Tuning a nanobody against dUMP phosphatase

The target is dUMP phosphatase from Gammaproteobacteria.

Target sequence, possibly a single domain of the protein: MLKEWDWILFDADDTLFHFDAYAGLQRLFQQYDVVFSADDYQEYQSVNKPLWVEYQNGAITALQLQHQRFQGWADRLNVTPLDLNNGFLSAMAELCLPLTGAVNLLNSLKGNVKMGIITNGFTALQQIRLERTGFLDYFDLLVISEQVGHAKPHPAIFDHALEKMGNPSRERVMMVGDNPDSDILGGMRAGLATCWLNADNRPLPDGITPTWQVATLQELEEILIA

Starting nanobody sequence: QVQLQESGGGLVQPGSSLRLSCAASGFDFDLTYMHWVRQAPGKGPEWVSSIDNRSIFKNYATSVKGRFSISRDNPSKTLYLQMNSLRPEDSAVYYCARREIGTVKSSVSDLDYRGQGTQVTVSS

Co-folded model of the target and the binder:
Amino acid sequence: MLKEWDWILFDADDTLFHFDAYAGLQRLFQQYDVVFSADDYQEYQSVNKPLWVEYQNGAITALQLQHQRFQGWADRLNVTPLDLNNGFLSAMAELCLPLTGAVNLLNSLKGNVKMGIITNGFTALQQIRLERTGFLDYFDLLVISEQVGHAKPHPAIFDHALEKMGNPSRERVMMVGDNPDSDILGGMRAGLATCWLNADNRPLPDGITPTWQVATLQELEEILIA
Amino acid sequence: QVQLQESGGGLVQPGSSLRLSCAASGFDFDLTYMHWVRQAPGKGPEWVSSIDNRSIFKNYATSVKGRFSISRDNPSKTLYLQMNSLRPEDSAVYYCARREIGTVKSSVSDLDYRGQGTQVTVSS
């Protein structure tokens, strides 16, 4: 199976790395003597989630998102929103752990298939996480939406990635991700094979037809090495 | 198109301080990790320091940690290296460098440094 692929693209958050935003926010706000509750997290997400939609639709920049999501808390604490955002990214880097099965999967692929990352996440967080997890030398490509100017599922970010790969046959490229509306939809529209990492056994959204669906990265590894 | 112009070097005594600057243009500086690299006569290039695009994550070679401080000013597209407690072994041509968008490895051979550099000479 490995010889059928020239490239495998991975999402980062909740595909290669756990992204425990609640734990990160708790660590951030502890520095300000704030006990960040589950209710605080729900309030945070009521602001954060719509801003991510605006970002993915091109209505705001990544910097505007990072600033605006913390405006309310920055006002309460008499600090700047970017101080809070930068502290949050630092906390997330400190908490970064590979997903279960990620190390084994990447070791099975190394030297057999070229690997890349394609992420809507922010530039500052990407390289530091690869360094701290020891993943830096597994990947030949790192595509970040704010650097390209288009977010997944927009075809432009996938076209950019394919150009950087040297324009391989698209059927020999696989996109792996946990978000069906960005990773799988984007990969499908780009003519790539797709693997949906569906750890929570969620129903398949309308119009989304991944090539494979797995619950774990170990299952993906078993498919690829068969 | 990509231009990196280093300045601020000079001849100084051991224990002195210098501040290097790097003016950048022709790429999106605000979205790019930046680096300092140095090259002593007869030696290959040596990585010195790096800084992310938001100045959150700064890293230093063991030989300079605690003495050198990297910083950047995104509005002016300028990278800085504050060098304190300079030693004769810090004598080198210093280059600023960038990671080309799309690359991930941090080997010195993977960095793009195009300026003429700035000479730092530490001599009694």

All structures and binding outcomes here are computed predictions, not measurements.

The first variant is p.Tyr33Trp + p.Asn53Gln. The nanobody's Tyr33, in CDR1, rests against target Thr123 and Gln127, while its Asn53, in CDR2, touches Thr123. Each forms a hydrogen bond to the backbone of target Ala124. The pair is expected to reduce affinity sharply, so the starting design remains the running best. No reliable bound structure emerges, leaving no contacts to inspect, though larger side chains may fit poorly against this target helix.

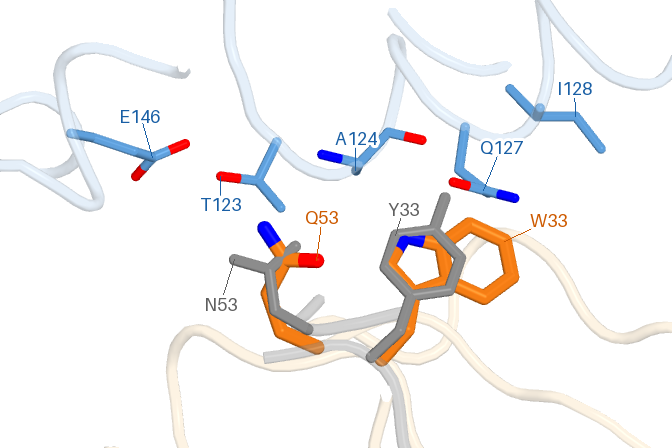
A close-up of p.Tyr33Trp + p.Asn53Gln shows the old side chains in gray, the new ones in orange, and target residues including Thr123, Ala124 and Gln127 in blue. Here and below, any dashes link polar atoms that lie close in one sampled model; the description keeps to bonds found in a majority of the models.

In p.Tyr33Phe + p.Asp52Ala, Tyr33 gives up its hydroxyl, and CDR2's Asp52, which lies against target Ala124, is shortened. Affinity is expected to fall a long way. Phe33 still meets target Thr123 and Gln127 but lacks the hydrogen bond, Ala52 only grazes Ala124, and the nanobody's Ile56 loses touch with target Leu89 and Ser90. The hydroxyl, the aspartate or both probably help seat these loops.

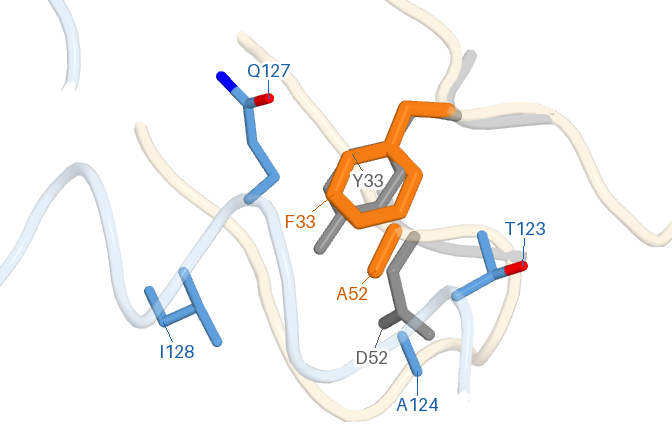
The mutations p.Tyr33Phe + p.Asp52Ala appear beside target Thr123, Ala124, Gln127 and Ile128.

Next comes p.Leu31His + p.Phe57Val. Leu31 in CDR1 leans on target Glu146 and Gln147, with a backbone hydrogen bond to the latter. Phe57 in CDR2 covers target Ser90, Ala93, Ala124 and Ile128. This variant is expected to reduce affinity greatly. Its placement on the target is uncertain, so the loss of nonpolar surface is only a possible cause.

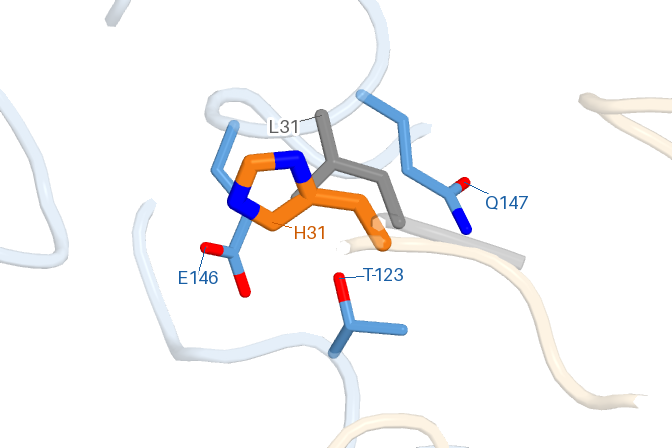
Target Thr123, Glu146 and Gln147 are drawn around p.Leu31His.

The variant p.Asn53Gln + p.Val104Ile lengthens both the amide that bonds to target Ala124 and a CDR3 valine nestled against target Leu136, Phe139, Asp140 and Leu142. A large reduction in affinity is expected. Ile104 reaches further, adding target Leu130 and Leu141, but Gln53 loses the hydrogen bond and the nanobody's Arg54 leaves Ala124. The longer glutamine may displace CDR2, at a cost that extra contact elsewhere cannot repay.

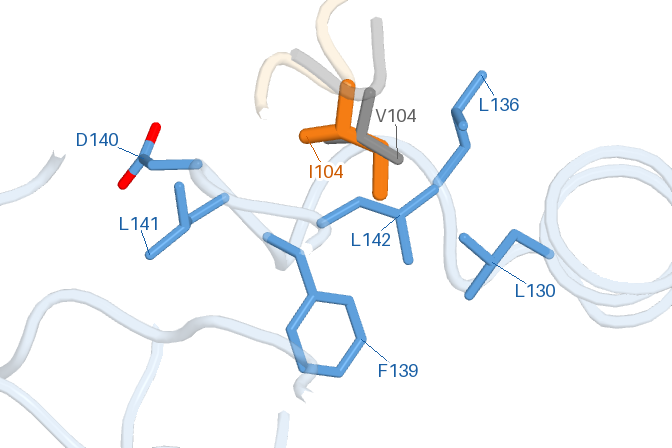
The mutation p.Val104Ile is shown among target Leu130, Leu136, Phe139, Asp140, Leu141 and Leu142.

With p.Thr103Gly + p.Ser106Arg, both changes fall in CDR3, where Thr103 skims target Leu142 and Ser106 skims target Leu136. Affinity is expected to stay about the same, and the starting design is kept. Gly103 remains at the fringe of Leu142 and Arg106 finds no lasting partner, so little seems to be gained or lost.

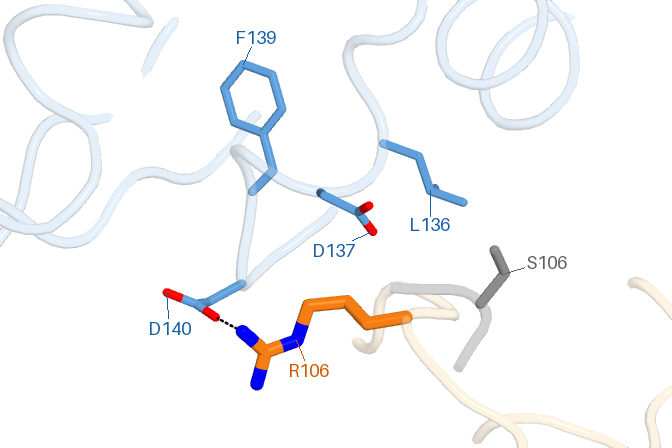
With the old binder laid onto the new pose, p.Ser106Arg appears near target Leu136, Asp137, Phe139 and Asp140.

The variant p.Ser106Arg + p.Ser109Asp replaces the same serine near target Leu136, along with another CDR3 serine that has no stable target contact. This combination is expected to enhance affinity, and it becomes the running best. Arg106 now forms a salt bridge with target Asp140 and a hydrogen bond to the backbone of target Phe139, which suits its long reach and positive charge. Asp109 stays off the target. Since the arginine finds no such partners alongside Gly103, its contribution probably depends on the rest of the loop.

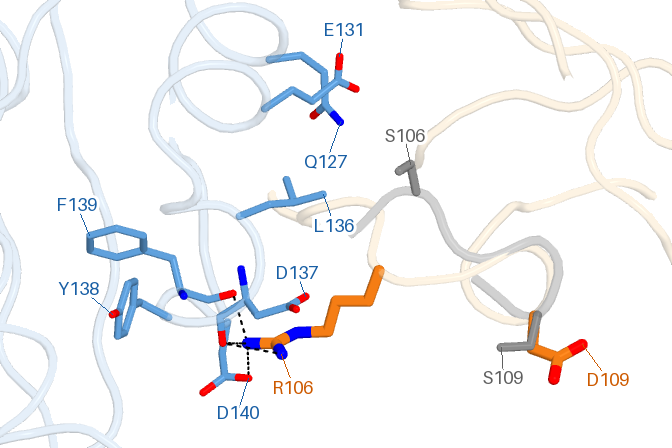
The pair p.Ser106Arg + p.Ser109Asp is drawn with target residues including Leu136, Phe139 and Asp140.

On that background, p.Ile101Asn + p.Gly102Leu alters CDR3's Ile101, which touches target Gln147, and Gly102, whose backbone bonds to that of target Leu142. It is expected to reduce affinity. Leu102 keeps the bond and adds contact with Leu142, but Asn101 disengages. Further along the loop, Val104 loses target Phe139 and Leu141, and Arg106 loses its salt bridge. Either the missing isoleucine or the bulk replacing a flexible glycine could be shifting CDR3.

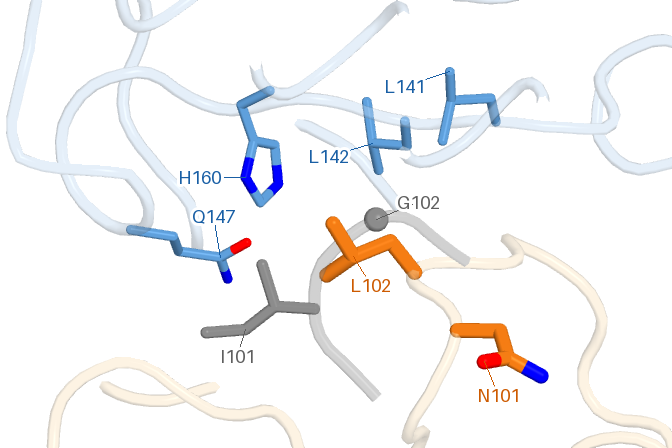
Target Leu141, Leu142, Gln147 and His160 are shown with p.Ile101Asn + p.Gly102Leu.

In p.Asn53Thr + p.Val104Ile, the residues replaced are the asparagine at target Thr123 and Ala124 and the valine that, in the running best, touches target Leu136, Phe139, Leu141 and Leu142. Expected affinity is essentially unchanged, and neither mutation is kept. Ile104 contacts target Leu130, Phe139 and Leu142. Thr53 stays on Thr123 without the hydrogen bond, while the nanobody's Tyr33 gains bonds to the backbone of target Thr123 and Gln127, and its Lys105 gains a backbone bond to Gln127. The Asn53 bond therefore looks replaceable, and glutamine is the likelier culprit in the earlier pairing with Ile104.

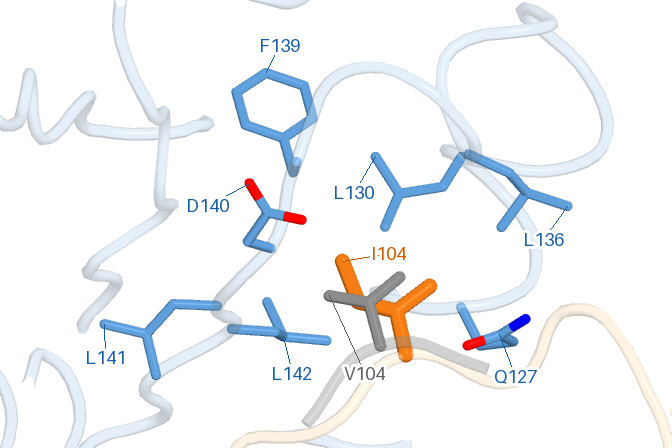
Here p.Val104Ile sits among target residues including Leu130, Phe139 and Leu142.

The variant p.Lys105Asn + p.Arg106Ala removes positive charge from CDR3. Lys105 only brushes target Gln127 and Leu136, whereas Arg106 holds target Phe139 and Asp140. Little change in affinity is expected, and the running best stands. Asn105 makes the same faint contacts as the lysine, and Ala106 just reaches target Leu136 and Asp137. The contacts do not explain why losing the salt bridge costs so little.

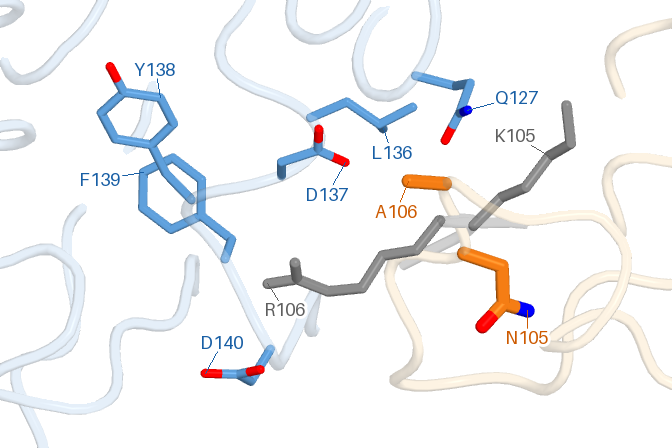
The mutations p.Lys105Asn + p.Arg106Ala are shown near target Gln127, Leu136, Asp137, Phe139 and Asp140.

Now p.Tyr33Trp + p.Asn53Gln is applied to the current running best, where both original residues still bond to the backbone of target Ala124. It is expected to reduce affinity steeply. This time there is a structure to read: Trp33 touches only target Gln127, Gln53 touches only target Thr123, and their hydrogen bonds are gone. The nanobody's Arg54 also leaves Ala124, supporting the idea that bulkier residues cannot settle against this helix.

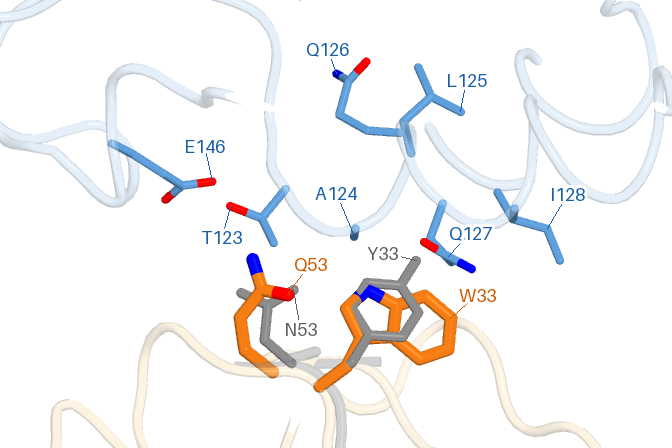
Target Thr123, Ala124, Gln127 and their neighbors frame p.Tyr33Trp + p.Asn53Gln.

The pair p.Phe57Tyr + p.Gly102Arg adds a hydroxyl to the ring lying over target Ala93 and Ile128, and a long charged side chain to the glycine bonded to target Leu142. Much lower affinity is expected. The modelled complex is too uncertain to interpret, although crowding at either site is plausible.

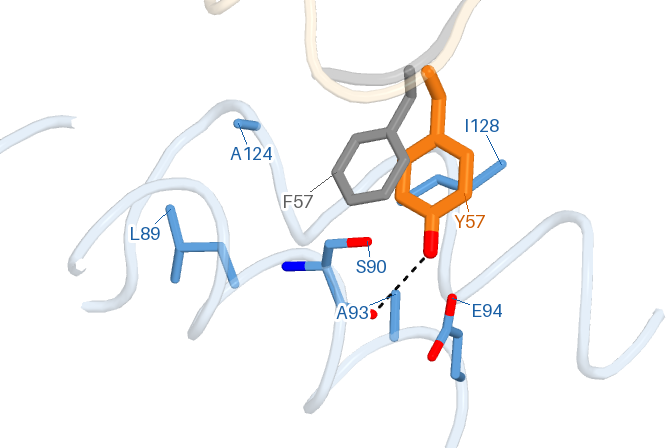
The mutation p.Phe57Tyr appears with target residues including Ser90, Ala93, Ala124 and Ile128.

In p.Asn53Phe + p.Ile101Leu, an aromatic ring replaces the amide at target Thr123 and Ala124, and the isoleucine on target Gln147 changes its branching. These mutations are expected to reduce affinity severely. No dependable binding arrangement is found. Phenylalanine would fit a pattern of position 53 rejecting larger residues, but its effect cannot be separated from the leucine's.

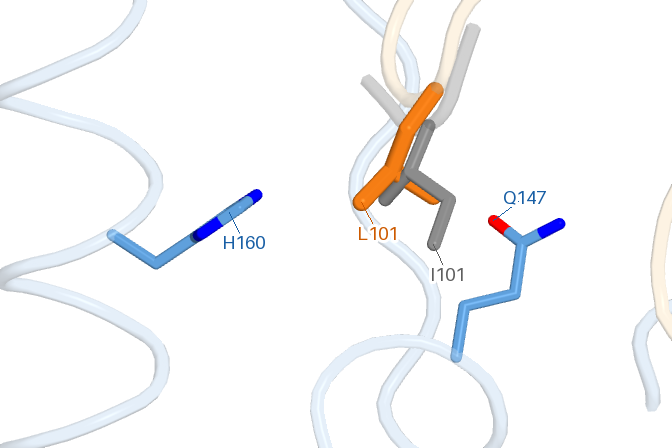
Target Gln147 and His160 are drawn beside p.Ile101Leu.

The variant p.Asn53Asp + p.Arg54Asp makes adjacent CDR2 residues acidic, where Asn53 bonds to target Ala124 and Arg54 rests on it. The expected result is a major reduction in affinity. There is no trustworthy structure, but repulsion from nearby target Glu146 could contribute.

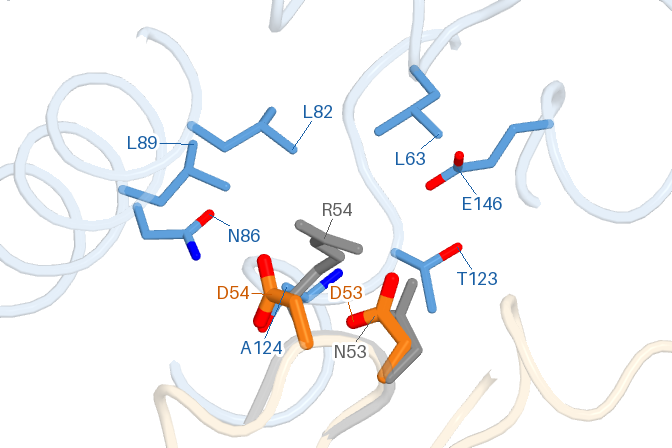
With the variant laid onto the earlier design's pose, p.Asn53Asp + p.Arg54Asp appears near target residues including Thr123, Ala124 and Glu146.

Next, p.Arg54Tyr + p.Arg99Gln replaces the CDR2 arginine on target Ala124 and a CDR3 arginine that hydrogen-bonds to target Gln127. It is expected to enhance affinity, and both mutations join the running best. Tyr54 lies against target Leu63 and bonds to target Gln66, while Gln99 preserves the Gln127 bond without a charge. Elsewhere in CDR3, Val104 trades target Leu141 for Leu130, Lys105 gains a backbone bond to target Gln127, and Arg106 settles onto target Leu136. The benefit could come from the tyrosine, a better seated CDR3, or both.

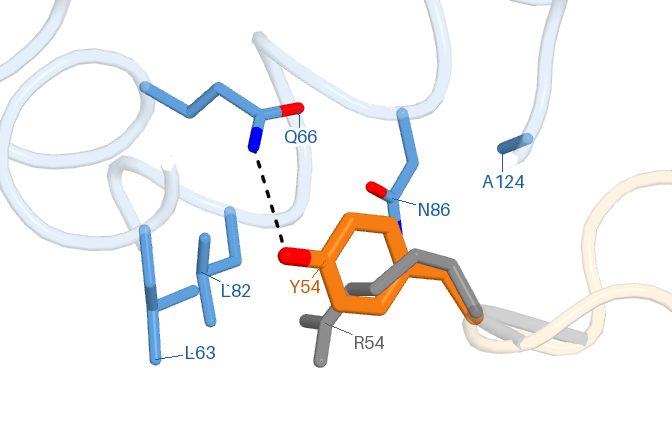
The mutation p.Arg54Tyr is shown with target residues including Leu63, Gln66 and Ala124.

With p.Tyr33Lys + p.Asn53Asp, charged residues replace the tyrosine and asparagine that touch target Thr123 and bond to Ala124. Affinity is expected to drop sharply. Lys33 hardly reaches target Gln127 and Glu131, and Asp53, though still on Thr123, sits close to negatively charged target Glu146. Lost ring contact, lost hydrogen bonds and charge repulsion may all play a part.

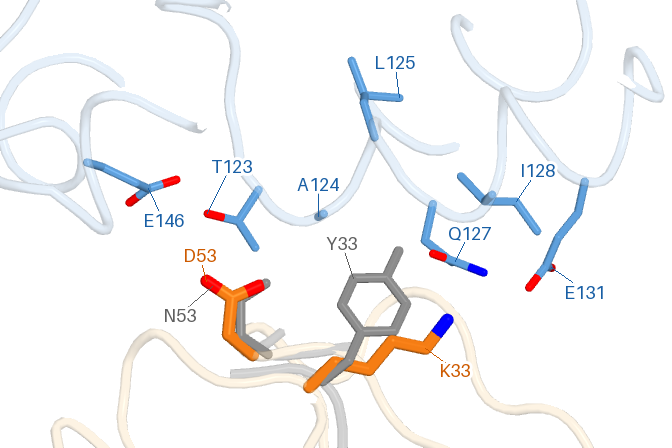
Target Thr123, Ala124, Gln127, Glu131 and Glu146 are among the residues around p.Tyr33Lys + p.Asn53Asp.

The variant p.Tyr54Leu + p.Ile101Glu changes the tyrosine at target Leu63 and Gln66, along with the isoleucine that touches target Gln147 and now makes a backbone hydrogen bond to target Lys164. Enhanced affinity is expected, making this the running best. Glu101 keeps the isoleucine's contacts, touches and hydrogen-bonds to target His160, and forms a salt bridge with Lys164. Leu54 gives up the tyrosine's partners for target Ala124. An acid facing histidine and lysine is a likely source of the gain, though neither mutation is tested alone.

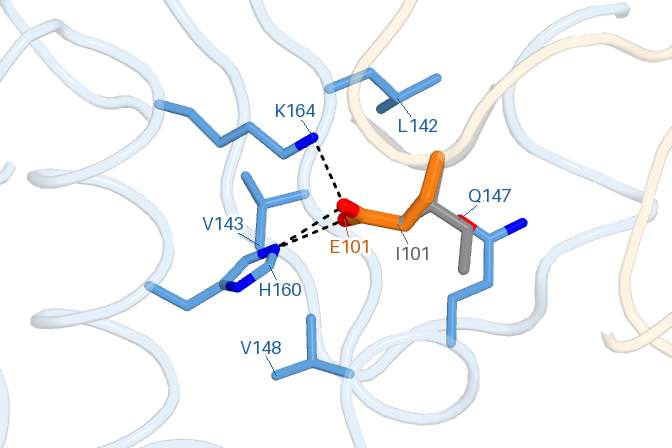
The mutation p.Ile101Glu is drawn with target residues including Gln147, His160 and Lys164.

In p.Tyr33His + p.Phe57Val, both aromatic residues give way to smaller ones. Tyr33 lies along target Thr123, Ala124 and Gln127, and Phe57 spans target Ser90, Ala93, Ala124, Leu125 and Ile128. The variant is expected to reduce affinity and is set aside. His33 retains Thr123 and Gln127 but loses the bond to Ala124, Val57 reaches only Ile128, and the nanobody's Asp52 also leaves Ala124. The smaller side chains probably cannot cover this surface.

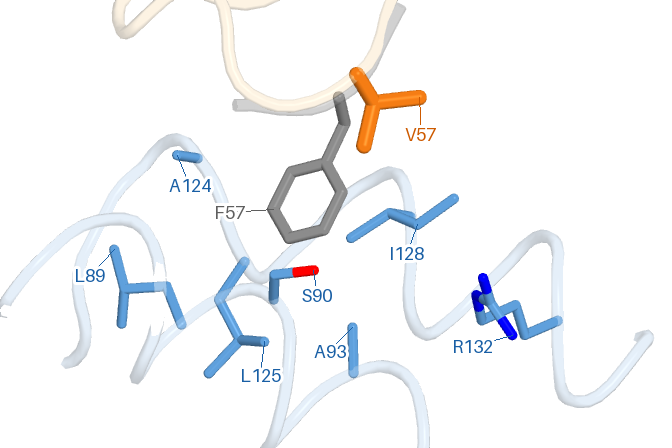
Target Ser90, Ala93, Ala124, Leu125 and Ile128 are among the residues shown with p.Phe57Val.

The best design overall carries p.Arg54Leu + p.Arg99Gln + p.Ile101Glu + p.Ser106Arg + p.Ser109Asp, which together are expected to enhance affinity greatly over the start.

Final nanobody sequence: QVQLQESGGGLVQPGSSLRLSCAASGFDFDLTYMHWVRQAPGKGPEWVSSIDNLSIFKNYATSVKGRFSISRDNPSKTLYLQMNSLRPEDSAVYYCARQEEGTVKRSVDDLDYRGQGTQVTVSS

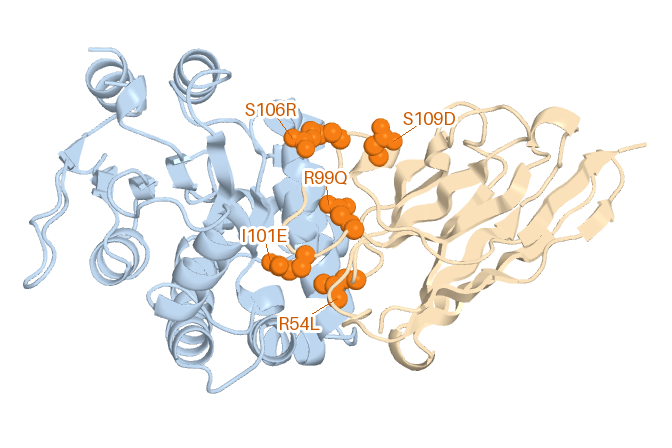
The whole final complex is shown with the target in pale blue, the nanobody in pale orange, and the side chains that differ from the start as orange spheres.

The predictions favor a binder that fits closely around the target helix carrying Thr123, Ala124 and Gln127. On the nanobody, that means tyrosine at 33 for its ring and hydroxyl, phenylalanine at 57 for broad nonpolar contact, and a compact, neutral residue such as asparagine or threonine at 53. Leu31, Asp52 and Ile56 complete this face. Position 54 accepts leucine or tyrosine, and glutamine at 99 is enough to bond to target Gln127.

Further along CDR3, the predictions favor glutamate at 101 facing target His160 and Lys164, glycine at 102 pairing with the backbone of target Leu142, and valine or isoleucine at 104 on the nonpolar patch around target Phe139. Arginine at 106 can reach target Asp140, though it appears dispensable.

The changes to avoid, each seen only alongside another mutation, are replacing the nanobody's Tyr33 or Phe57, putting bulk or negative charge at 53, and adding a large side chain at 102.